The target was an ATP-cone domain-containing protein from Clostridium: MNVIKKDGSIQNLNIEKIQTSIINASNDINFSLNSSDIKDISNEIITVLNKIRKDNTSTYELVGITIKSLIKLGFRDIAKSYFSHNLI

The starting binder was a nanobody, numbered sequentially along its chain: QVQLQESGGGLVQPGGSLRLSCAASGRNFSGDPMSWFRQAPGKEREFVAVALDSEGTTFYADSVQGRFTVSRDDAKNTVYLQMNSLKPEDTAVYYCAIINFLSGEPGRTYWGQGTQVTVSA

In silico complex, binder last:
Amino acid sequence: MNVIKKDGSIQNLNIEKIQTSIINASNDINFSLNSSDIKDISNEIITVLNKIRKDNTSTYELVGITIKSLIKLGFRDIAKSYFSHNLI
Amino acid sequence: QVQLQESGGGLVQPGGSLRLSCAASGRNFSGDPMSWFRQAPGKEREFVAVALDSEGTTFYADSVQGRFTVSRDDAKNTVYLQMNSLKPEDTAVYYCAIINFLSGEPGRTYWGQGTQVTVSA
């Protein structure tokens, strides 16, 4: 799975970068995610991504999928924090 | 060509209400996040509210929670911001922003030109 970045360049999908961004968003609002929560969130992101894409996605699409996955799994406050940091 | 046009700004007294609209043209943005930002003089642009999807998912900045309501009409390709209980600190230029999530081209954020909201006694 490739990611089309804002500048048009292409990178491979790196779920660990997404996990780090989620942890940072969670820490900014004083929530502690455990490893089980991070795994569940990551699996949901990958599941959604595989349903709608085969080969390519974009940074903006990943931000959207991450936010919706967080909401679905009950992490609404983290989703708000994540949106605030990743829109720009 | 994609264009975003804000309207509905103006001068209002504290405690008053305004409703902003942002009509998008040039493509259909149904399902894409439609959001509002604002910028007061001398400050950085800040997030206000987002209608994240067509299913009613919304987020608000803490400073406007409970006073502002974002909504969308996908048939009209338009996002709205109902602003109630306005305070002087809400004075800013308000911008709509729409994020394109489509694969197959670089993603981008589209911005409107802004509409002035002034809350003053």

All structures and changes in binding described here were predicted by computation, and none was observed in an experiment.

When L52M was introduced into CDR2 of the starting binder, the predicted complex was about as tight as before. Neither leucine nor the more flexible methionine gave a reliable binding pose, so there were no contacts to compare. The starting design was retained.

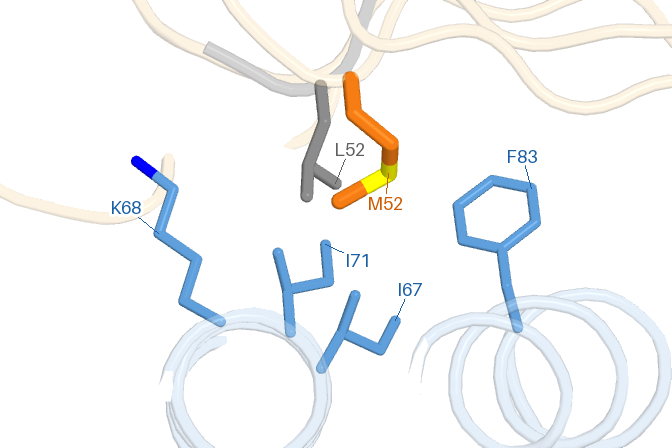
Binder mutation L52M beside target I67, K68, I71 and F83, with the old side chain in gray, the new one in orange and target residues in blue. Dashes in these pictures mark polar contacts in a single prediction; the text follows the consensus of the predictions, so the two can differ.

Following T109I in CDR3, the target was predicted to be bound far better than by the starting design. The binder now settled into a defined pose, with I109 resting against target Y60 and L87. Isoleucine keeps the branched shape of threonine but trades its hydroxyl for hydrocarbon, which probably suited this aromatic and aliphatic patch. This variant became the best design so far.

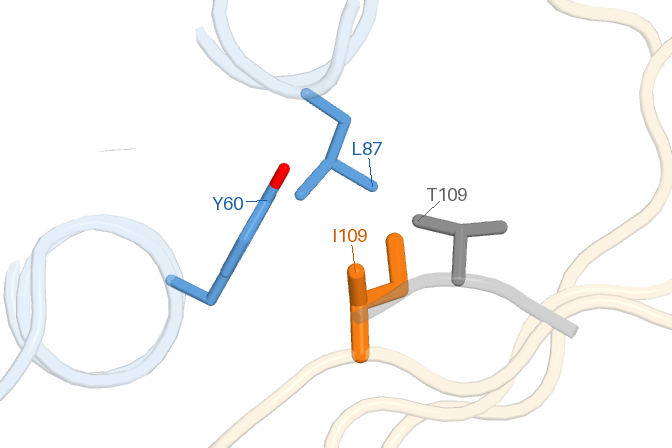
Binder mutation T109I with target Y60 and L87.

For R108L in CDR3, the prediction was weaker binding than with the best design so far. Arginine had grazed target S58 and Y60, and leucine grazed only Y60. Binder D53 gained a salt bridge to target K68, but binder E105 lost its backbone hydrogen bond to target R53, and binder P106 left target N56 and T57. The cost may therefore have come from unsettling the neighboring loop. R108 was kept.

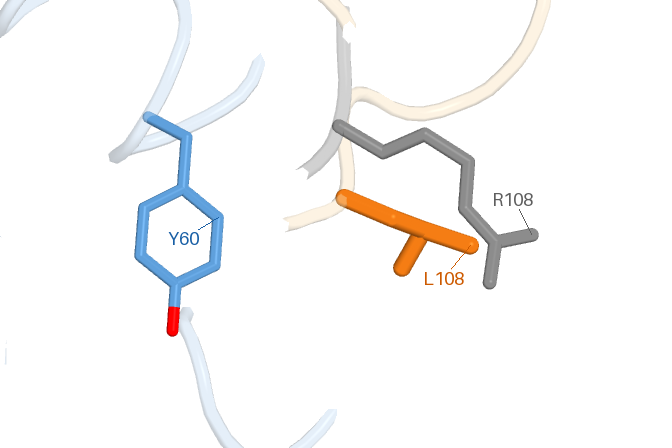
Binder mutation R108L with target Y60.

When G107Q was introduced into CDR3, the modelled complex was weaker. Glycine had made backbone hydrogen bonds to target S58 and E61, whereas glutamine lay against target S58 and Y60. Binder F101 also reached target Y60, but binder S35, F37 and R45 lost their respective contacts with target F83, L87 and I88. Making room for a side chain apparently shifted the binder, and the mutation was dropped.

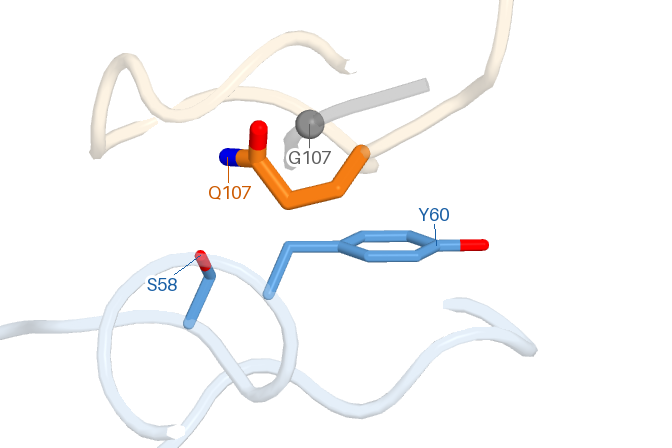
Binder mutation G107Q with target S58 and Y60, the old binder superposed on the new pose.

Following P106W in CDR3, the target was expected to be bound less well. Proline had sat against target strand residues N56 and T57, while the much larger tryptophan met target I4 and G8 instead. Binder D53 formed a salt bridge with target K68, but the backbone hydrogen bonds from binder E105 to target R53 and from binder G107 to target E61 disappeared, as did the contact of binder S35 with target F83. Compact, rigid proline probably held the loop in register, and it stayed.

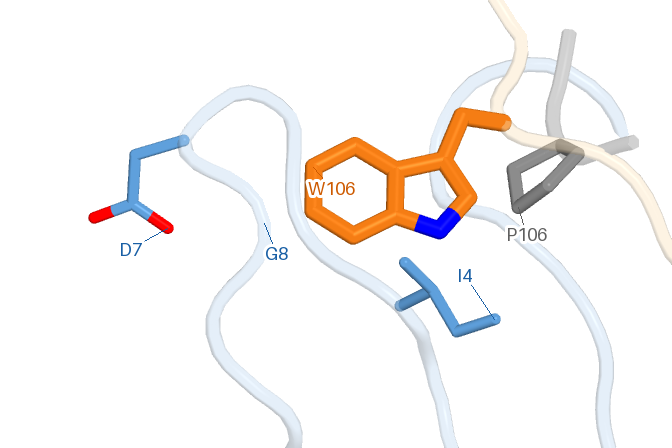
Binder mutation P106W with target I4, D7 and G8, the old binder superposed on the new pose.

For S35W in CDR1, F59H in CDR2 and R108Y in CDR3 together, the prediction was far weaker binding. No dependable pose remained. Previously, S35 had touched target F83, F59 had nestled among target I71, R76, A79 and K80, and R108 had made only glancing contacts. Crowding by tryptophan or the greater polarity of histidine could have been responsible, but the effects were inseparable. None of the mutations was kept.

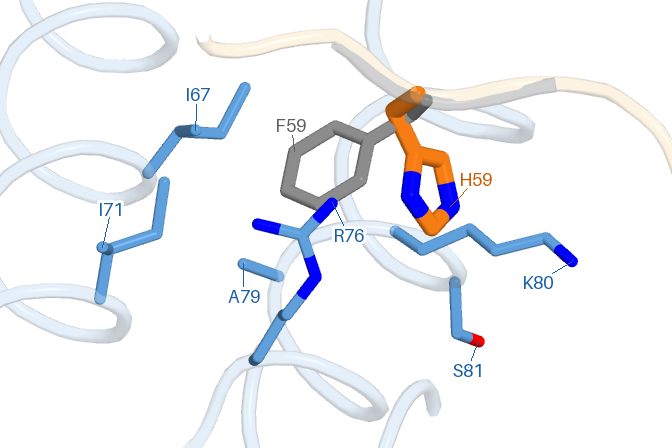
Binder mutation F59H near target I71, R76, A79 and K80, the variant superposed on the earlier pose.

When G31Y in CDR1 was introduced with F101I and G107H in CDR3, the computed complex was far weaker, and the binder could not be placed with confidence. G31 had brushed target K68, F101 had covered target E61 and G64, and the G107 backbone had bonded to target S58 and E61. Given the G107Q result, histidine was a plausible cause, although the other mutations may have contributed. The variant was discarded.

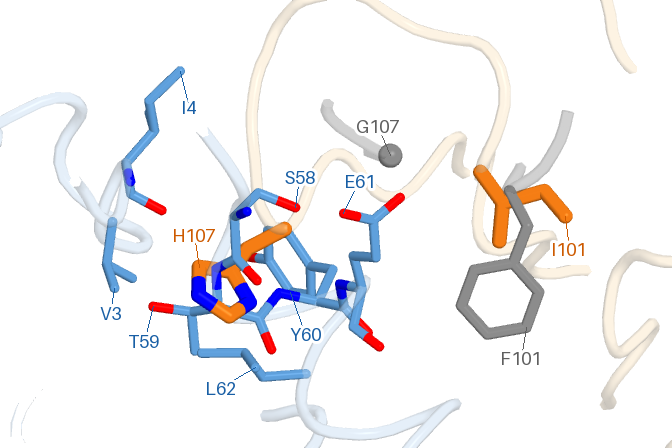
Binder mutations F101I and G107H near target I4, S58, Y60 and E61, the variant superposed on the earlier pose.

Following L52I in CDR2 with L102D and I109T in CDR3, the target was predicted to be bound far less well, with no settled pose. L52 had contacted target I67, L102 had lacked a steady partner, and I109 had lain against target Y60 and L87. Restoring threonine undid the mutation that first produced a defined pose, making it the likeliest explanation, though it was not tested alone here. The best design so far was unchanged.

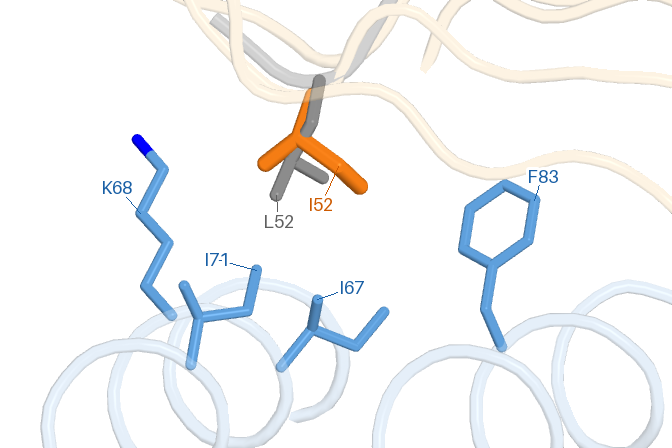
Binder mutation L52I with target I67, K68, I71 and F83.

For T57L in CDR2, the prediction was weaker binding. Threonine had only skimmed target I71 and R76, and leucine packed more fully against I71. In the binder framework, however, R45 lost contact with target I88, and F47 with target S84. The local gain seemingly came at the expense of fit elsewhere, and T57 remained.

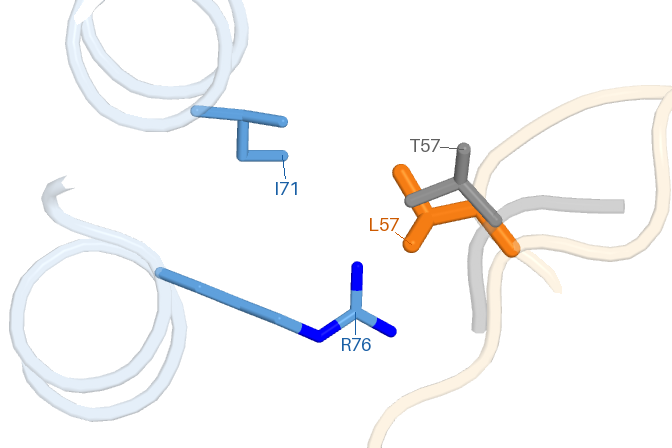
Binder mutation T57L with target I71 and R76.

When I99L was introduced into CDR3, the predicted complex was tighter. Both isomers packed against target Y60 and L87, but with leucine, binder G104 gained a backbone hydrogen bond to target R53. Moving the side-chain branch one carbon away from the backbone may have let the loop sit more comfortably. I99L joined T109I in the best design so far.

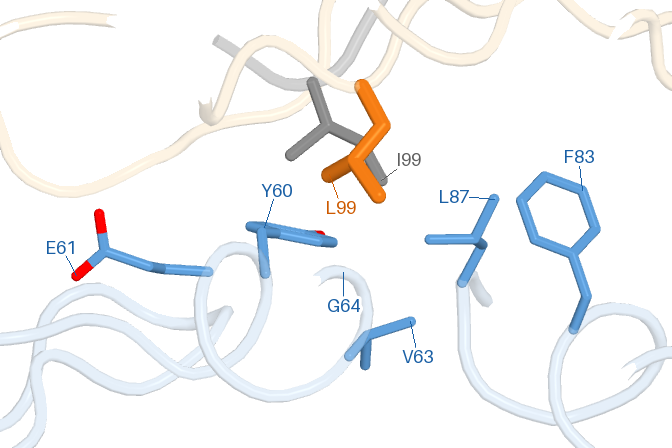
Binder mutation I99L among target Y60, V63, F83 and L87.

Following F59M in CDR2, the target was expected to be bound less well than by this updated design. Methionine kept the contacts with target A79 and K80 and added F83, but gave up I71 and R76. Binder P33 and L52 also came away from target F83. The broad phenyl ring probably filled this helical surface better than a slender chain, and F59 was retained.

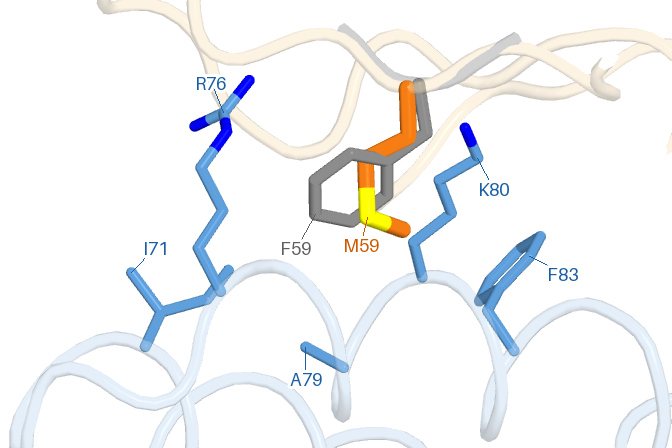
Binder mutation F59M with target I71, R76, A79, K80 and F83.

For L99Q in CDR3, the prediction was far weaker binding. Leucine had rested on target Y60 and L87, whereas the glutamine variant had no reliable pose. Burying an amide without hydrogen-bond partners is costly, which probably made it a poor match for this hydrophobic patch. Leucine stayed.

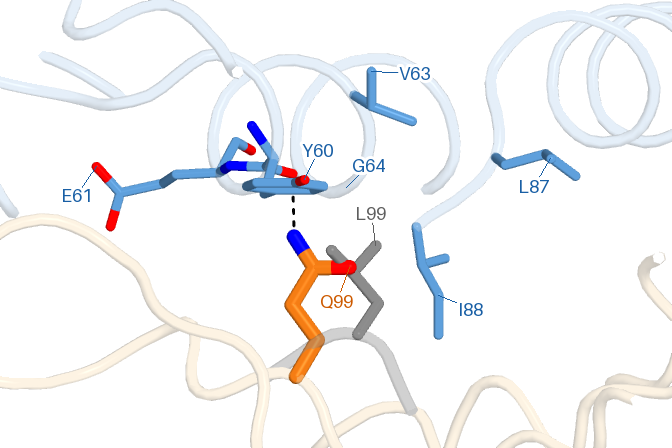
Binder mutation L99Q near target Y60, V63, L87 and I88.

When E105R was introduced into CDR3, the modelled complex was essentially no different in strength. Glutamate had made a backbone hydrogen bond to target R53, which arginine merely brushed, and binder P106 lost contact with target T57. Tolerance of a charge reversal suggested that the negative charge contributed little, even beside a target arginine. The mutation was not carried forward.

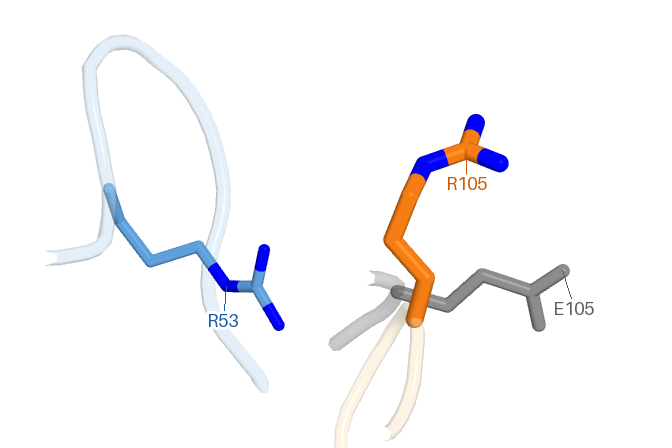
Binder mutation E105R with target R53.

Following F101M, L102G and R108N, all in CDR3, the target was predicted to be bound better than by the best design so far. M101 still covered target E61 and G64 but touched I65 in place of K68. Whereas L102 had lacked a steady contact, G102 made a backbone hydrogen bond to target R53, and binder S103 lost its own bond to that residue. N108 grazed target Y60 but no longer S58, and binder P33 left target F83. Added flexibility may have helped the loop follow the surface, but no single mutation could be credited. All three were adopted.

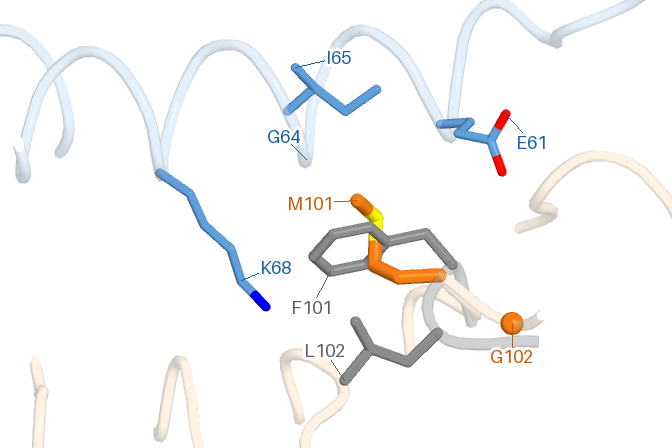
Binder mutations F101M and L102G with target E61, G64, I65 and K68.

For L52I alone in CDR2, the prediction was stronger binding. Leucine had contacted target I67 and F83, while isoleucine leaned on target I71, and binder L99 additionally reached target V63. The altered branching may have improved seating against the target helices. The mutation was kept, and its result suggested that it had not caused the earlier loss alongside L102D and I109T, although the surrounding sequence had since changed.

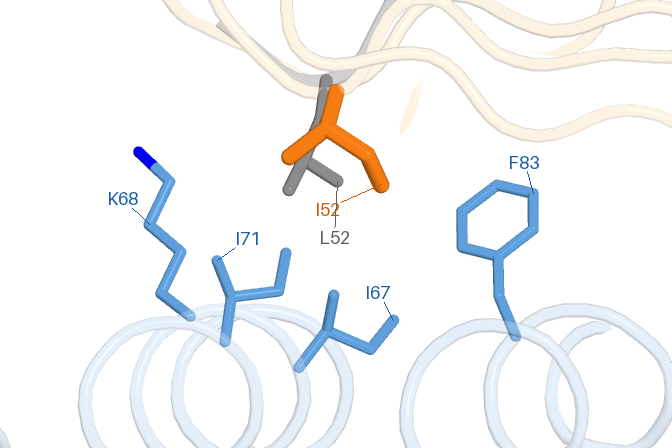
Binder mutation L52I beside target I67, K68, I71 and F83.

When G107N was introduced into CDR3, the computed complex was far weaker. The backbone hydrogen bonds to target S58 and E61 vanished, and asparagine found no lasting partner. Binder L99 lost target V63, binder P106 lost target N56, and binder E105 lost its bond to target R53. A new hydrogen bond from binder N108 to target S58 and contact between binder I52 and target K68 did not compensate. As with glutamine, a side chain probably obstructed the close approach of the backbone, and glycine was retained.

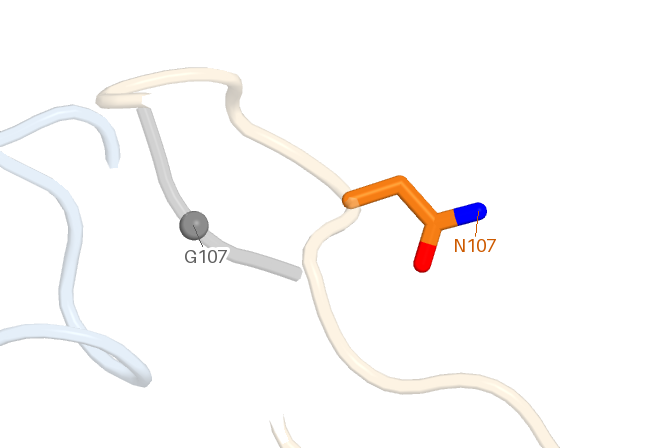
Binder mutation G107N, the old binder superposed on the new pose, with no target residue near enough to be drawn.

Following I52V and F59I in CDR2 with L99P in CDR3, the target was expected to be bound far less well, and no trustworthy pose emerged. I52 had touched target I71, F59 had spanned target I71, R76, A79 and K80, and L99 had engaged target Y60, V63 and L87. Each replacement shrank a hydrophobic side chain, and proline may also have distorted the backbone, but their shares of the loss were unknown. The variant was set aside.

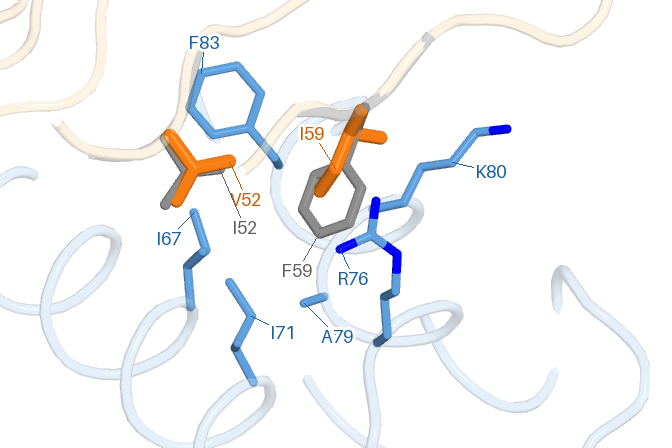
Binder mutations F59I and I52V near target I67, I71, R76, A79, K80 and F83, the variant superposed on the earlier pose.

For the reversion L99I in CDR3, the prediction was far weaker binding. Isoleucine kept target Y60 and L87 but did not reach V63. Binder P106 lost contact with target S58, while binder I52 gained one with target K68. The direction agreed with the earlier preference for leucine, although these modest contact changes did not explain the size of the drop. L99 was kept.

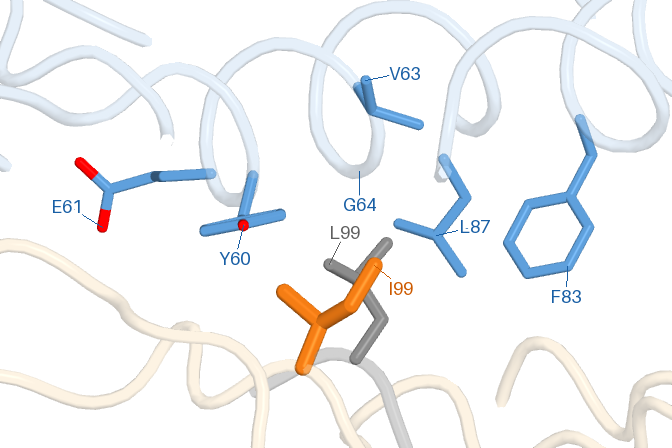
Binder mutation L99I among target Y60, V63, F83 and L87.

The best design overall carried L52I, I99L, F101M, L102G, R108N and T109I. It had a confidently modelled interface and was predicted to bind far better than the starting nanobody: QVQLQESGGGLVQPGGSLRLSCAASGRNFSGDPMSWFRQAPGKEREFVAVAIDSEGTTFYADSVQGRFTVSRDDAKNTVYLQMNSLKPEDTAVYYCAILNMGSGEPGNIYWGQGTQVTVSA

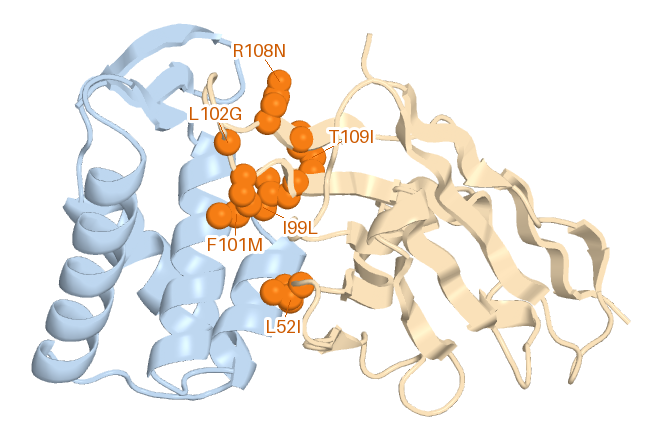
The whole final complex, with the target in pale blue, the binder in pale orange and side chains that differ from the start as orange spheres.

Overall, the predictions favored well-fitted hydrophobic side chains against the target helices. In CDR3, binder L99 and I109 shared target Y60 and L87, with L99 extending to V63, while binder M101 covered target G64 and I65. In CDR2, they favored isoleucine at 52 against target I71 and phenylalanine at 59 across target I71, R76, A79 and K80. Binder P33, S35, F37, F47 and V50 surrounded target F83 in the final model, and binder F37, R45 and W111 met target I88. Binder T58 made a backbone hydrogen bond to target R76, and binder Y60 and D62 held target K80 by a backbone hydrogen bond and a salt bridge, respectively. These supporting positions were not tested individually.

The predictions also favored a CDR3 backbone lying close to the target, with binder G104 and E105 bonding to target R53, proline at 106 against target N56, T57 and S58, and glycine at 107 bonding to target S58 and E61. Charge at binder position 105 mattered little. They disfavored polar residues at binder positions 99 and 109, isoleucine at 99, methionine at 59, leucine at 57 or 108, bulky tryptophan at 106, and every side chain tried at 107.